# Fitting a small β-sheet to a bacterial dehydratase

A protein surface that mixes greasy side chains with exposed backbone poses a chemical problem: a binder has to cover the hydrocarbon without stranding polar groups that were comfortable in water. Here that surface belongs to a 3-hydroxyacyl-ACP dehydratase from Bacteroidota, and the binder is a 65-residue miniprotein.

The target sequence: MLLNDLYTIDKIIPRDTGNTILVEIRLNPDHDIFKGHFPGDPVLPGVCIIQILKEIVSRQMRMDLLIDKIISARFLSIIDPGADTVINFDLELESGTKDTHILCNASIYSGTKVFCRYKGTFKLLQK

The starting binder: SLEEIGEERATKVESPYSDMSIAEFETEDGYRVLLEVQYLPDALYYVLLIEKDGKIYFERYKEPR

The binder presents a four-stranded sheet to the target's helix around Val47 and Gln51, while a binder loop runs alongside target Ala73 to Ile78. Each candidate makes several replacements in the best design so far and is compared with it. All structures and outcomes here are computed predictions, untested at the bench.

## The outer strand and the binding loop

Seemingly, Arg32→His/Ile56→Val/Phe58→His/Arg60→Phe raises the predicted affinity over that of the starting design. Binder Phe60 gives up arginine's hydrogen bond to the target's Gly36 backbone but lies against its Ile33, Gly36 and His37. Next door, His58 shifts toward target Asp32, keeping Ile33 and leaving His37 and Pro45. Val56 still meets target Met1 and Leu2, though no longer Gln51, and His32 stays on target Leu66. The relocated aromatic ring may cover this patch better, but no replacement is isolated. All four carry forward.

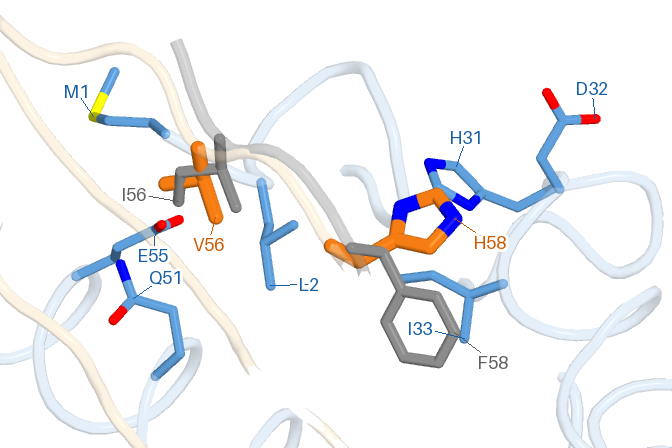
Ile56→Val and Phe58→His near target Met1, Leu2, Asp32 and Ile33, with old side chains gray, new ones orange and target residues blue. These views use one predicted model apiece and draw its polar contacts as dashes; a bond that most other predictions lack is treated as absent in the text.

Glu14→Trp/Pro16→Tyr/His32→Tyr/Glu51→Asn leaves a far weaker predicted binder, with no dependable placement on the target. In the best design so far, loop residue Glu14 pairs its backbone with target Ala73 and Phe75 and forms a salt bridge with Arg74, while Pro16 rests on target Phe75, Leu76 and Ser77. Binder Glu51 makes another salt bridge, to target Lys54. Removing both acids while crowding the loop with large rings plausibly undoes the fit.

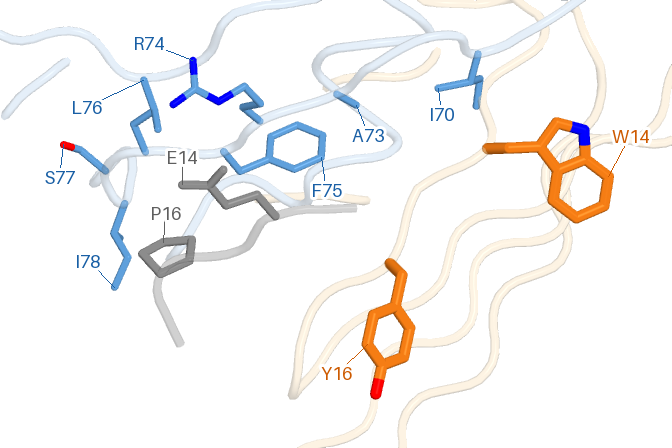
Glu14→Trp and Pro16→Tyr, overlaid on the earlier pose, beside target Arg74, Phe75 and Leu76.

## Across the face of the sheet

Next to the best design so far, Met20→Phe/Leu35→Met/Tyr45→Ile is predicted to bind worse. On the first strand, Phe20 keeps methionine's contact with target Phe75 and adds Gly46, but binder Pro16 comes off the target, perhaps displaced by the rigid ring. Ile45 lacks tyrosine's hydrogen bond to the target's Gly36 backbone and only grazes its Phe38. Position 35 remains peripheral.

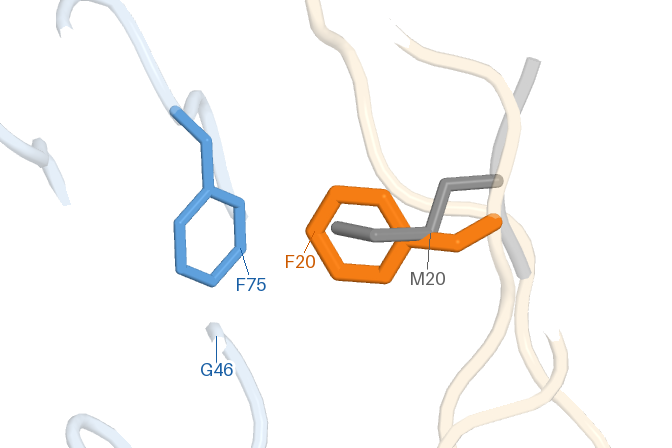
Met20→Phe beside target Gly46 and Phe75.

With His32→Glu/Gln38→Thr/Val47→Leu, the binder is expected to bind about as tightly. Glu32 gains a salt bridge to target Lys54 and a hydrogen bond to the target's Ile67 backbone. The longer Leu47 reaches target Ile33 as well as Pro45 and Val47. However, Thr38 drops glutamine's hydrogen bond to target His37, and the loop loses its backbone bond to target Ala73. Gains and losses may cancel, and these replacements are not kept.

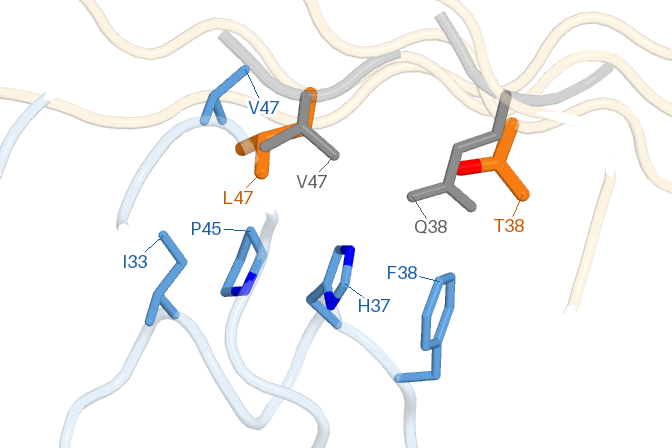
Val47→Leu and Gln38→Thr among target Ile33, His37, Phe38 and Pro45.

The modelled affinity of Glu24→Pro/Glu36→Lys/Gln38→Glu is much lower, and no convincing complex emerges. Binder Glu36, on the second strand, normally hydrogen-bonds to the backbone of target Gly46 and Val47, at the start of a helix. Helix beginnings expose NH groups that suit a carboxylate and offer lysine little. Proline at 24 could also disrupt the binder's first strand.

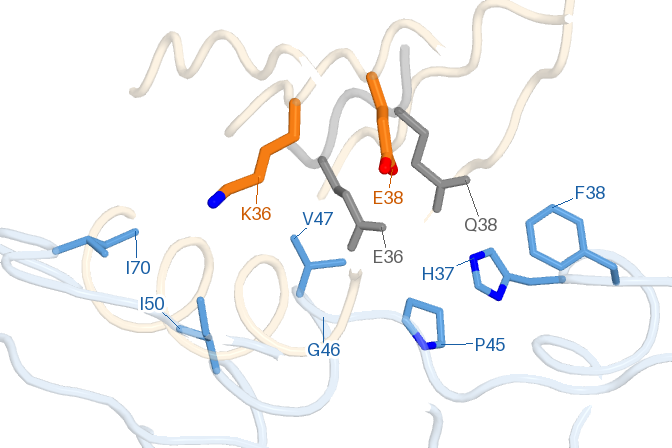
Glu36→Lys and Gln38→Glu, overlaid on the earlier pose, near target His37, Gly46 and Val47.

Glu14→Asp/Glu36→Asp/Gly54→Ala/Val56→Phe makes for a much weaker binder in the prediction. Asp14 preserves glutamate's contacts, but the shorter Asp36 bonds only to target Val47, missing Gly46. Ala54 loses glycine's backbone bond to target Met1, while Phe56 adds contact with target Gln51. The lost bonds suggest that reach and backbone geometry matter even when charge is conserved.

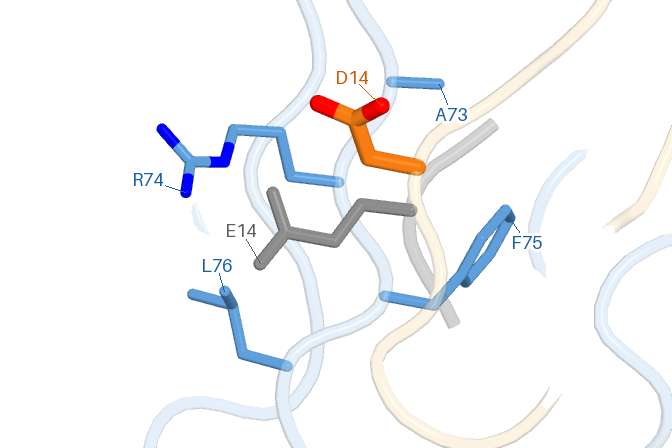
Glu14→Asp beside target Ala73, Arg74 and Phe75.

Thr11→Asn/Leu35→Ile/Val47→Gln/Val56→Thr is predicted to bind far worse than the best design so far, and its position on the target is uncertain. Binder positions 11 and 35 were only marginal contacts. The two valines, though, sat on nonpolar surfaces: position 47 on target Pro45 and Val47, and position 56 on target Met1 and Leu2. Polar groups there would probably shed water without finding replacement hydrogen bonds.

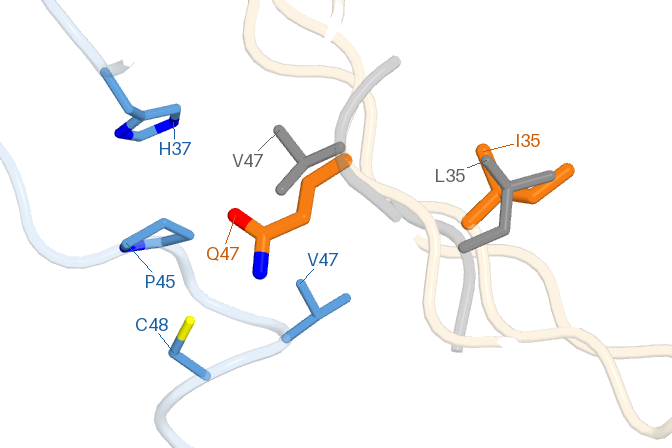
Val47→Gln and Leu35→Ile near target His37, Pro45 and Val47.

## The loop and the patch around target Phe75

With Pro16→Ser/Glu36→Arg/Tyr45→Ala, expected binding is much looser, again without a reliable pose. Serine lacks the ring that proline lays against target Phe75, arginine reverses the charge facing the helix start, and alanine removes the ring that covers target Phe38. Any of these could be responsible.

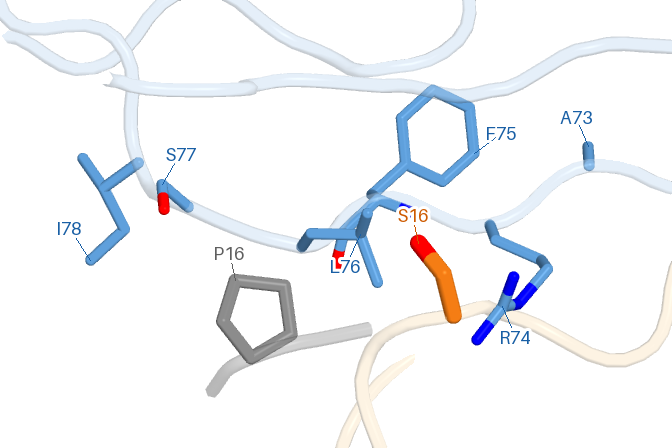
Pro16→Ser, overlaid on the earlier pose, beside target Phe75, Leu76 and Ser77.

For Pro16→Gln/Tyr17→Met/Lys55→Phe, the computed affinity is far lower. Gln16 makes a backbone hydrogen bond with target Phe75 and still touches Leu76, but loses proline's packing on Phe75 and Ser77. Met17 retains contact with target Ile78, and Phe55, like the lysine, merely brushes target Met1. The new bond may be a poor exchange for proline's shape and stiffness.

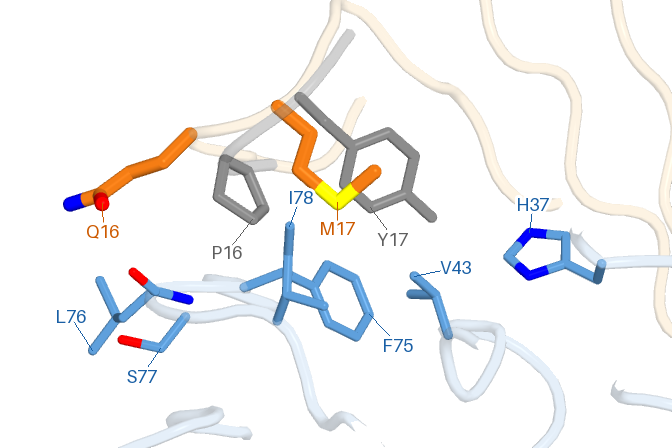
Pro16→Gln and Tyr17→Met near target Phe75, Leu76 and Ile78.

Val13→Ala/Met20→Phe/Val56→Ala also leaves a far weaker predicted binder. Ala13 in the loop no longer reaches target Ala73, and Ala56 on the outer strand no longer reaches target Leu2, so both probably leave gaps. Phe20 stays on target Phe75, and once again binder Pro16 loses its hold on that ring.

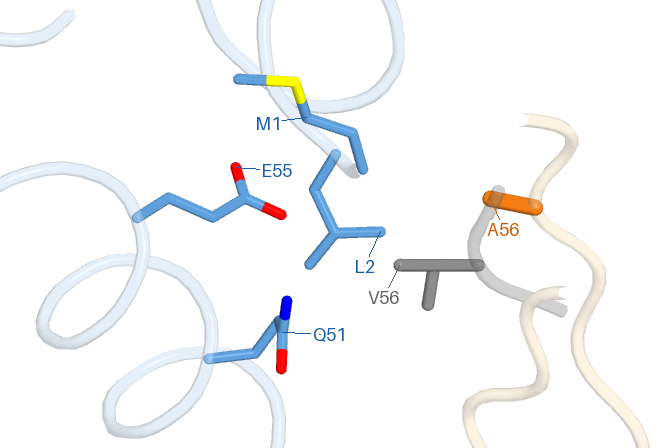
Val56→Ala near target Met1 and Leu2.

Against the best design so far, Ser15→Arg/Gln38→Leu/Val47→Ile binds much worse in the model. The binder settles into a different pose, with Leu38 on target Val47 rather than near His37, and Ile47 leaving target Pro45 for Gly46 and Phe75 while retaining Val47. Arg15 finds no lasting partner. These contacts describe the rearrangement without revealing its cause.

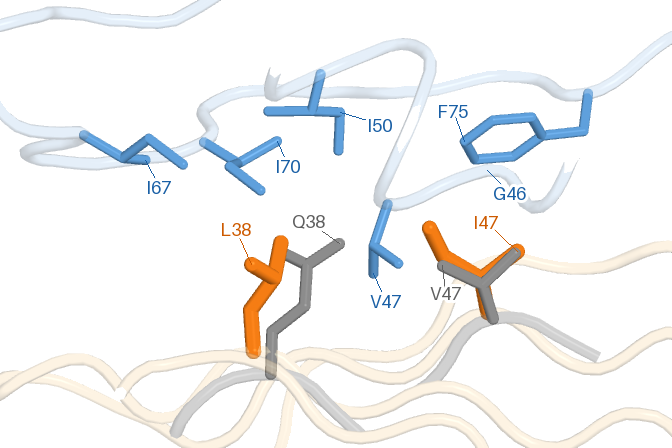
Val47→Ile and Gln38→Leu near target Gly46, Val47 and Phe75, with the earlier binder overlaid on the new pose.

With Glu14→Asn/Met20→Gln/Glu51→Phe, the binder is expected to bind less tightly. Asn14 keeps the backbone bond to target Phe75 but loses Ala73 and the Arg74 salt bridge. Polar Gln20 scarcely meets the target ring that methionine covered. Phe51 trades its polar bonds to target Gln51 and Lys54 for packing on Met1 and Gln51, and binder Glu24 takes over Lys54, apparently without making up the losses.

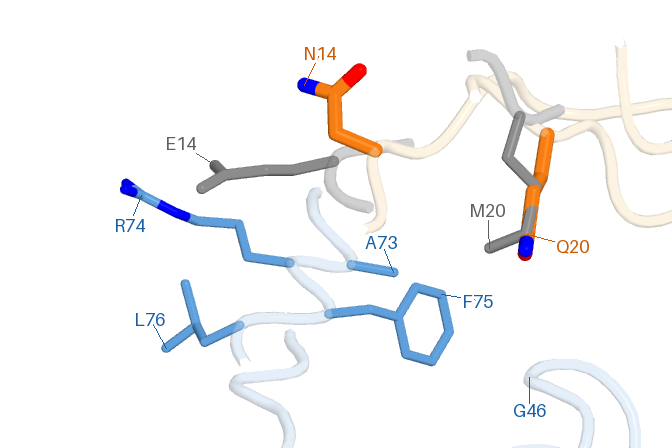
Glu14→Asn and Met20→Gln near target Arg74 and Phe75.

Predicted affinity for Glu14→Lys/Ser15→Phe/Gln38→Gly/Phe60→Val is much lower. Lys14 brings a positive charge to the spot beside target Arg74 and loses both the salt bridge and the backbone pairing, though Phe15 now lies on target Phe75. Gly38 gives up target His37 and may loosen its own strand. Val60 touches the same target residues as phenylalanine, so the contacts point more toward positions 14 and 38.

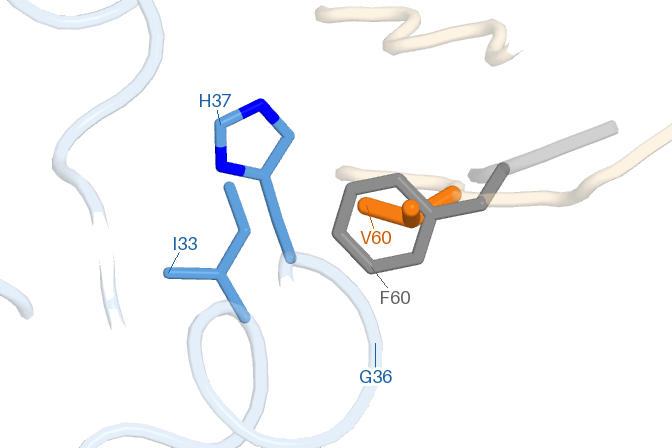
Phe60→Val against target Ile33, Gly36 and His37.

Glu14→Tyr/Gln38→His/Glu51→Gly/Gly54→Pro yields a far weaker modelled binder. Tyr14 only skims target Ala73, and the other three new residues make no persistent contact. Polar links to target Arg74, Phe75, His37, Gln51, Lys54 and Met1 disappear from these positions together, probably leaving little to hold the binder in register.

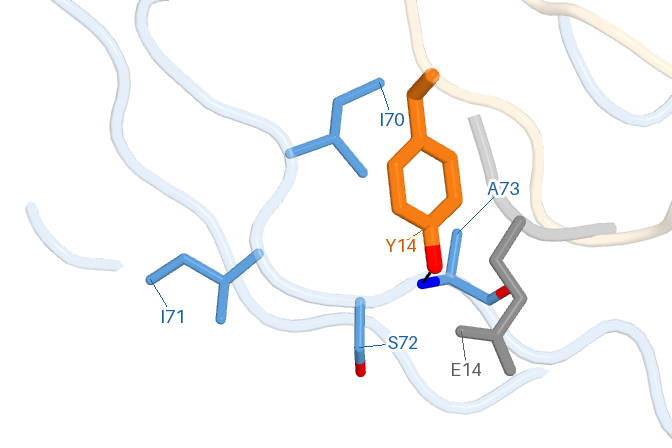
Glu14→Tyr near target Ile70, Ser72 and Ala73, with the earlier binder overlaid on the new pose.

## Position 38 and its neighbors

Pro16→Arg/Ile22→Val/Gln38→Ile/Tyr45→Leu is predicted to bind far worse than the best design so far. Arg16 gains a backbone bond to target Phe75 but sits near the like-charged Arg74. On the first strand, Ile22 had nestled among target Val47, Ile50, Ile70 and Phe75, a cluster the shorter valine hardly reaches. Ile38 and Leu45 also forfeit hydrogen bonds, to target His37 and Gly36 respectively. Repulsion and looser packing may both contribute.

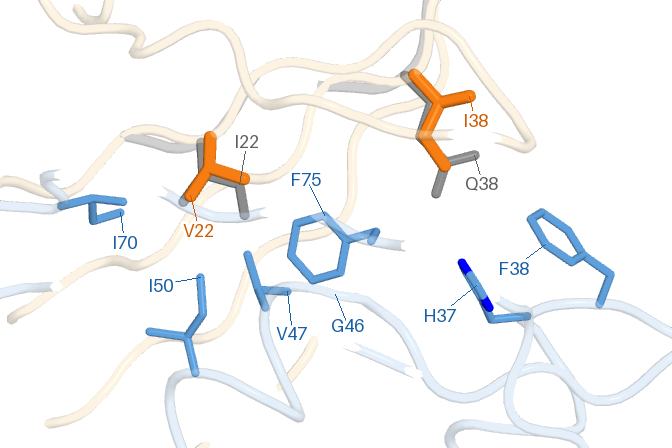
Ile22→Val and Gln38→Ile near target His37, Phe38, Val47 and Ile50.

With Pro16→Glu/His32→Glu/Gln38→Thr/Val47→Leu, the binder is expected to bind much less tightly, and no trustworthy pose is found. The last three replacements were roughly neutral together earlier, so this comparison singles out Pro16→Glu in that background. Proline's compact, rigid ring seems to suit the target's Phe75 to Ser77 stretch far better than a flexible, charged chain.

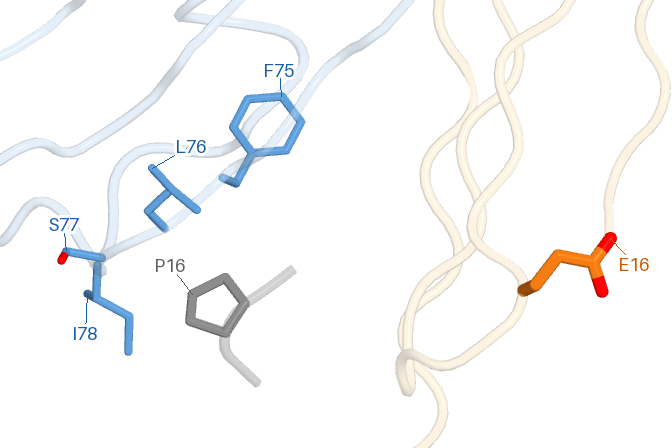
Pro16→Glu, overlaid on the earlier pose, beside target Phe75, Leu76 and Ser77.

Seemingly, Gln38→Leu/Leu40→Lys/Val47→Leu has a higher predicted affinity than the best design so far. Leu38 exchanges the hydrogen bond to target His37 for packing on Phe38, which Lys40 just brushes. Leu47 again extends to target Ile33. Binder Tyr17 gains target His37 and Phe38, and Pro16 gains target Ile78, although backbone bonds to target Ala73 and Gly36 are lost. A more continuous nonpolar cover is a plausible explanation. Each leucine has appeared before without an improvement, so the credit belongs to the combination, which is kept.

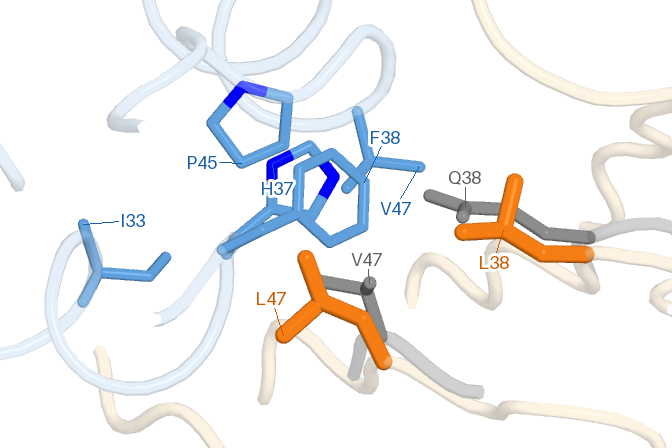
Val47→Leu and Gln38→Leu among target Ile33, His37, Phe38 and Pro45.

## What this target wants

The best design overall combines Arg32→His/Ile56→Val/Phe58→His/Arg60→Phe with Gln38→Leu/Leu40→Lys/Val47→Leu. Its interface is modelled with confidence, and it is predicted to bind far better than the starting design.

The final binder: SLEEIGEERATKVESPYSDMSIAEFETEDGYHVLLEVLYKPDALYYLLLIEKDGKVYHEFYKEPR

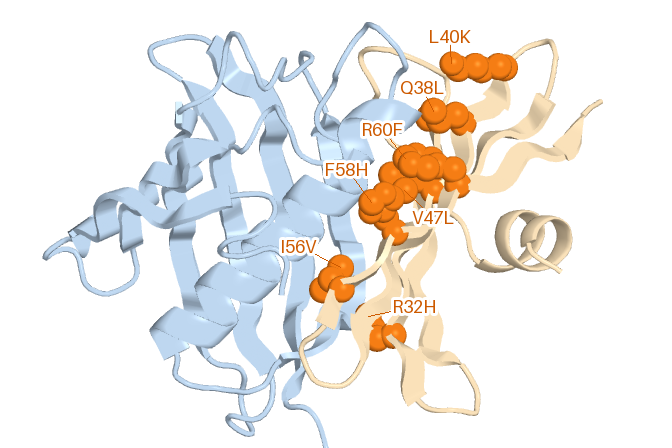
The whole final complex, with the target pale blue, the binder pale orange and side chains that differ from the start as orange spheres.

The predictions favor a well-fitted nonpolar face, though most positions were changed only in combination. Binder Val13, Pro16, Met20 and Ile22 surround target Phe75, with the clearest evidence supporting proline. Binder Leu34 and Leu49 cover the target helix around Val47. Leu38 and Tyr17 meet target Phe38, Leu47 and Phe60 meet target Ile33, and a medium-sized Val56 suits target Met1 and Leu2.

They also favor well-placed acids: binder Glu14 beside target Arg74, Glu51 beside target Lys54, and a full-length Glu36 reaching the backbone of target Gly46 and Val47. Binder Gly54 preserves a backbone bond to target Met1.

The models argue against positive charge at binder positions 14 and 36, any of the tested substitutes for Pro16, phenylalanine at 20, polar side chains at 47 and 56, and trimming the nonpolar residues at 13, 22 and 56 below their final size.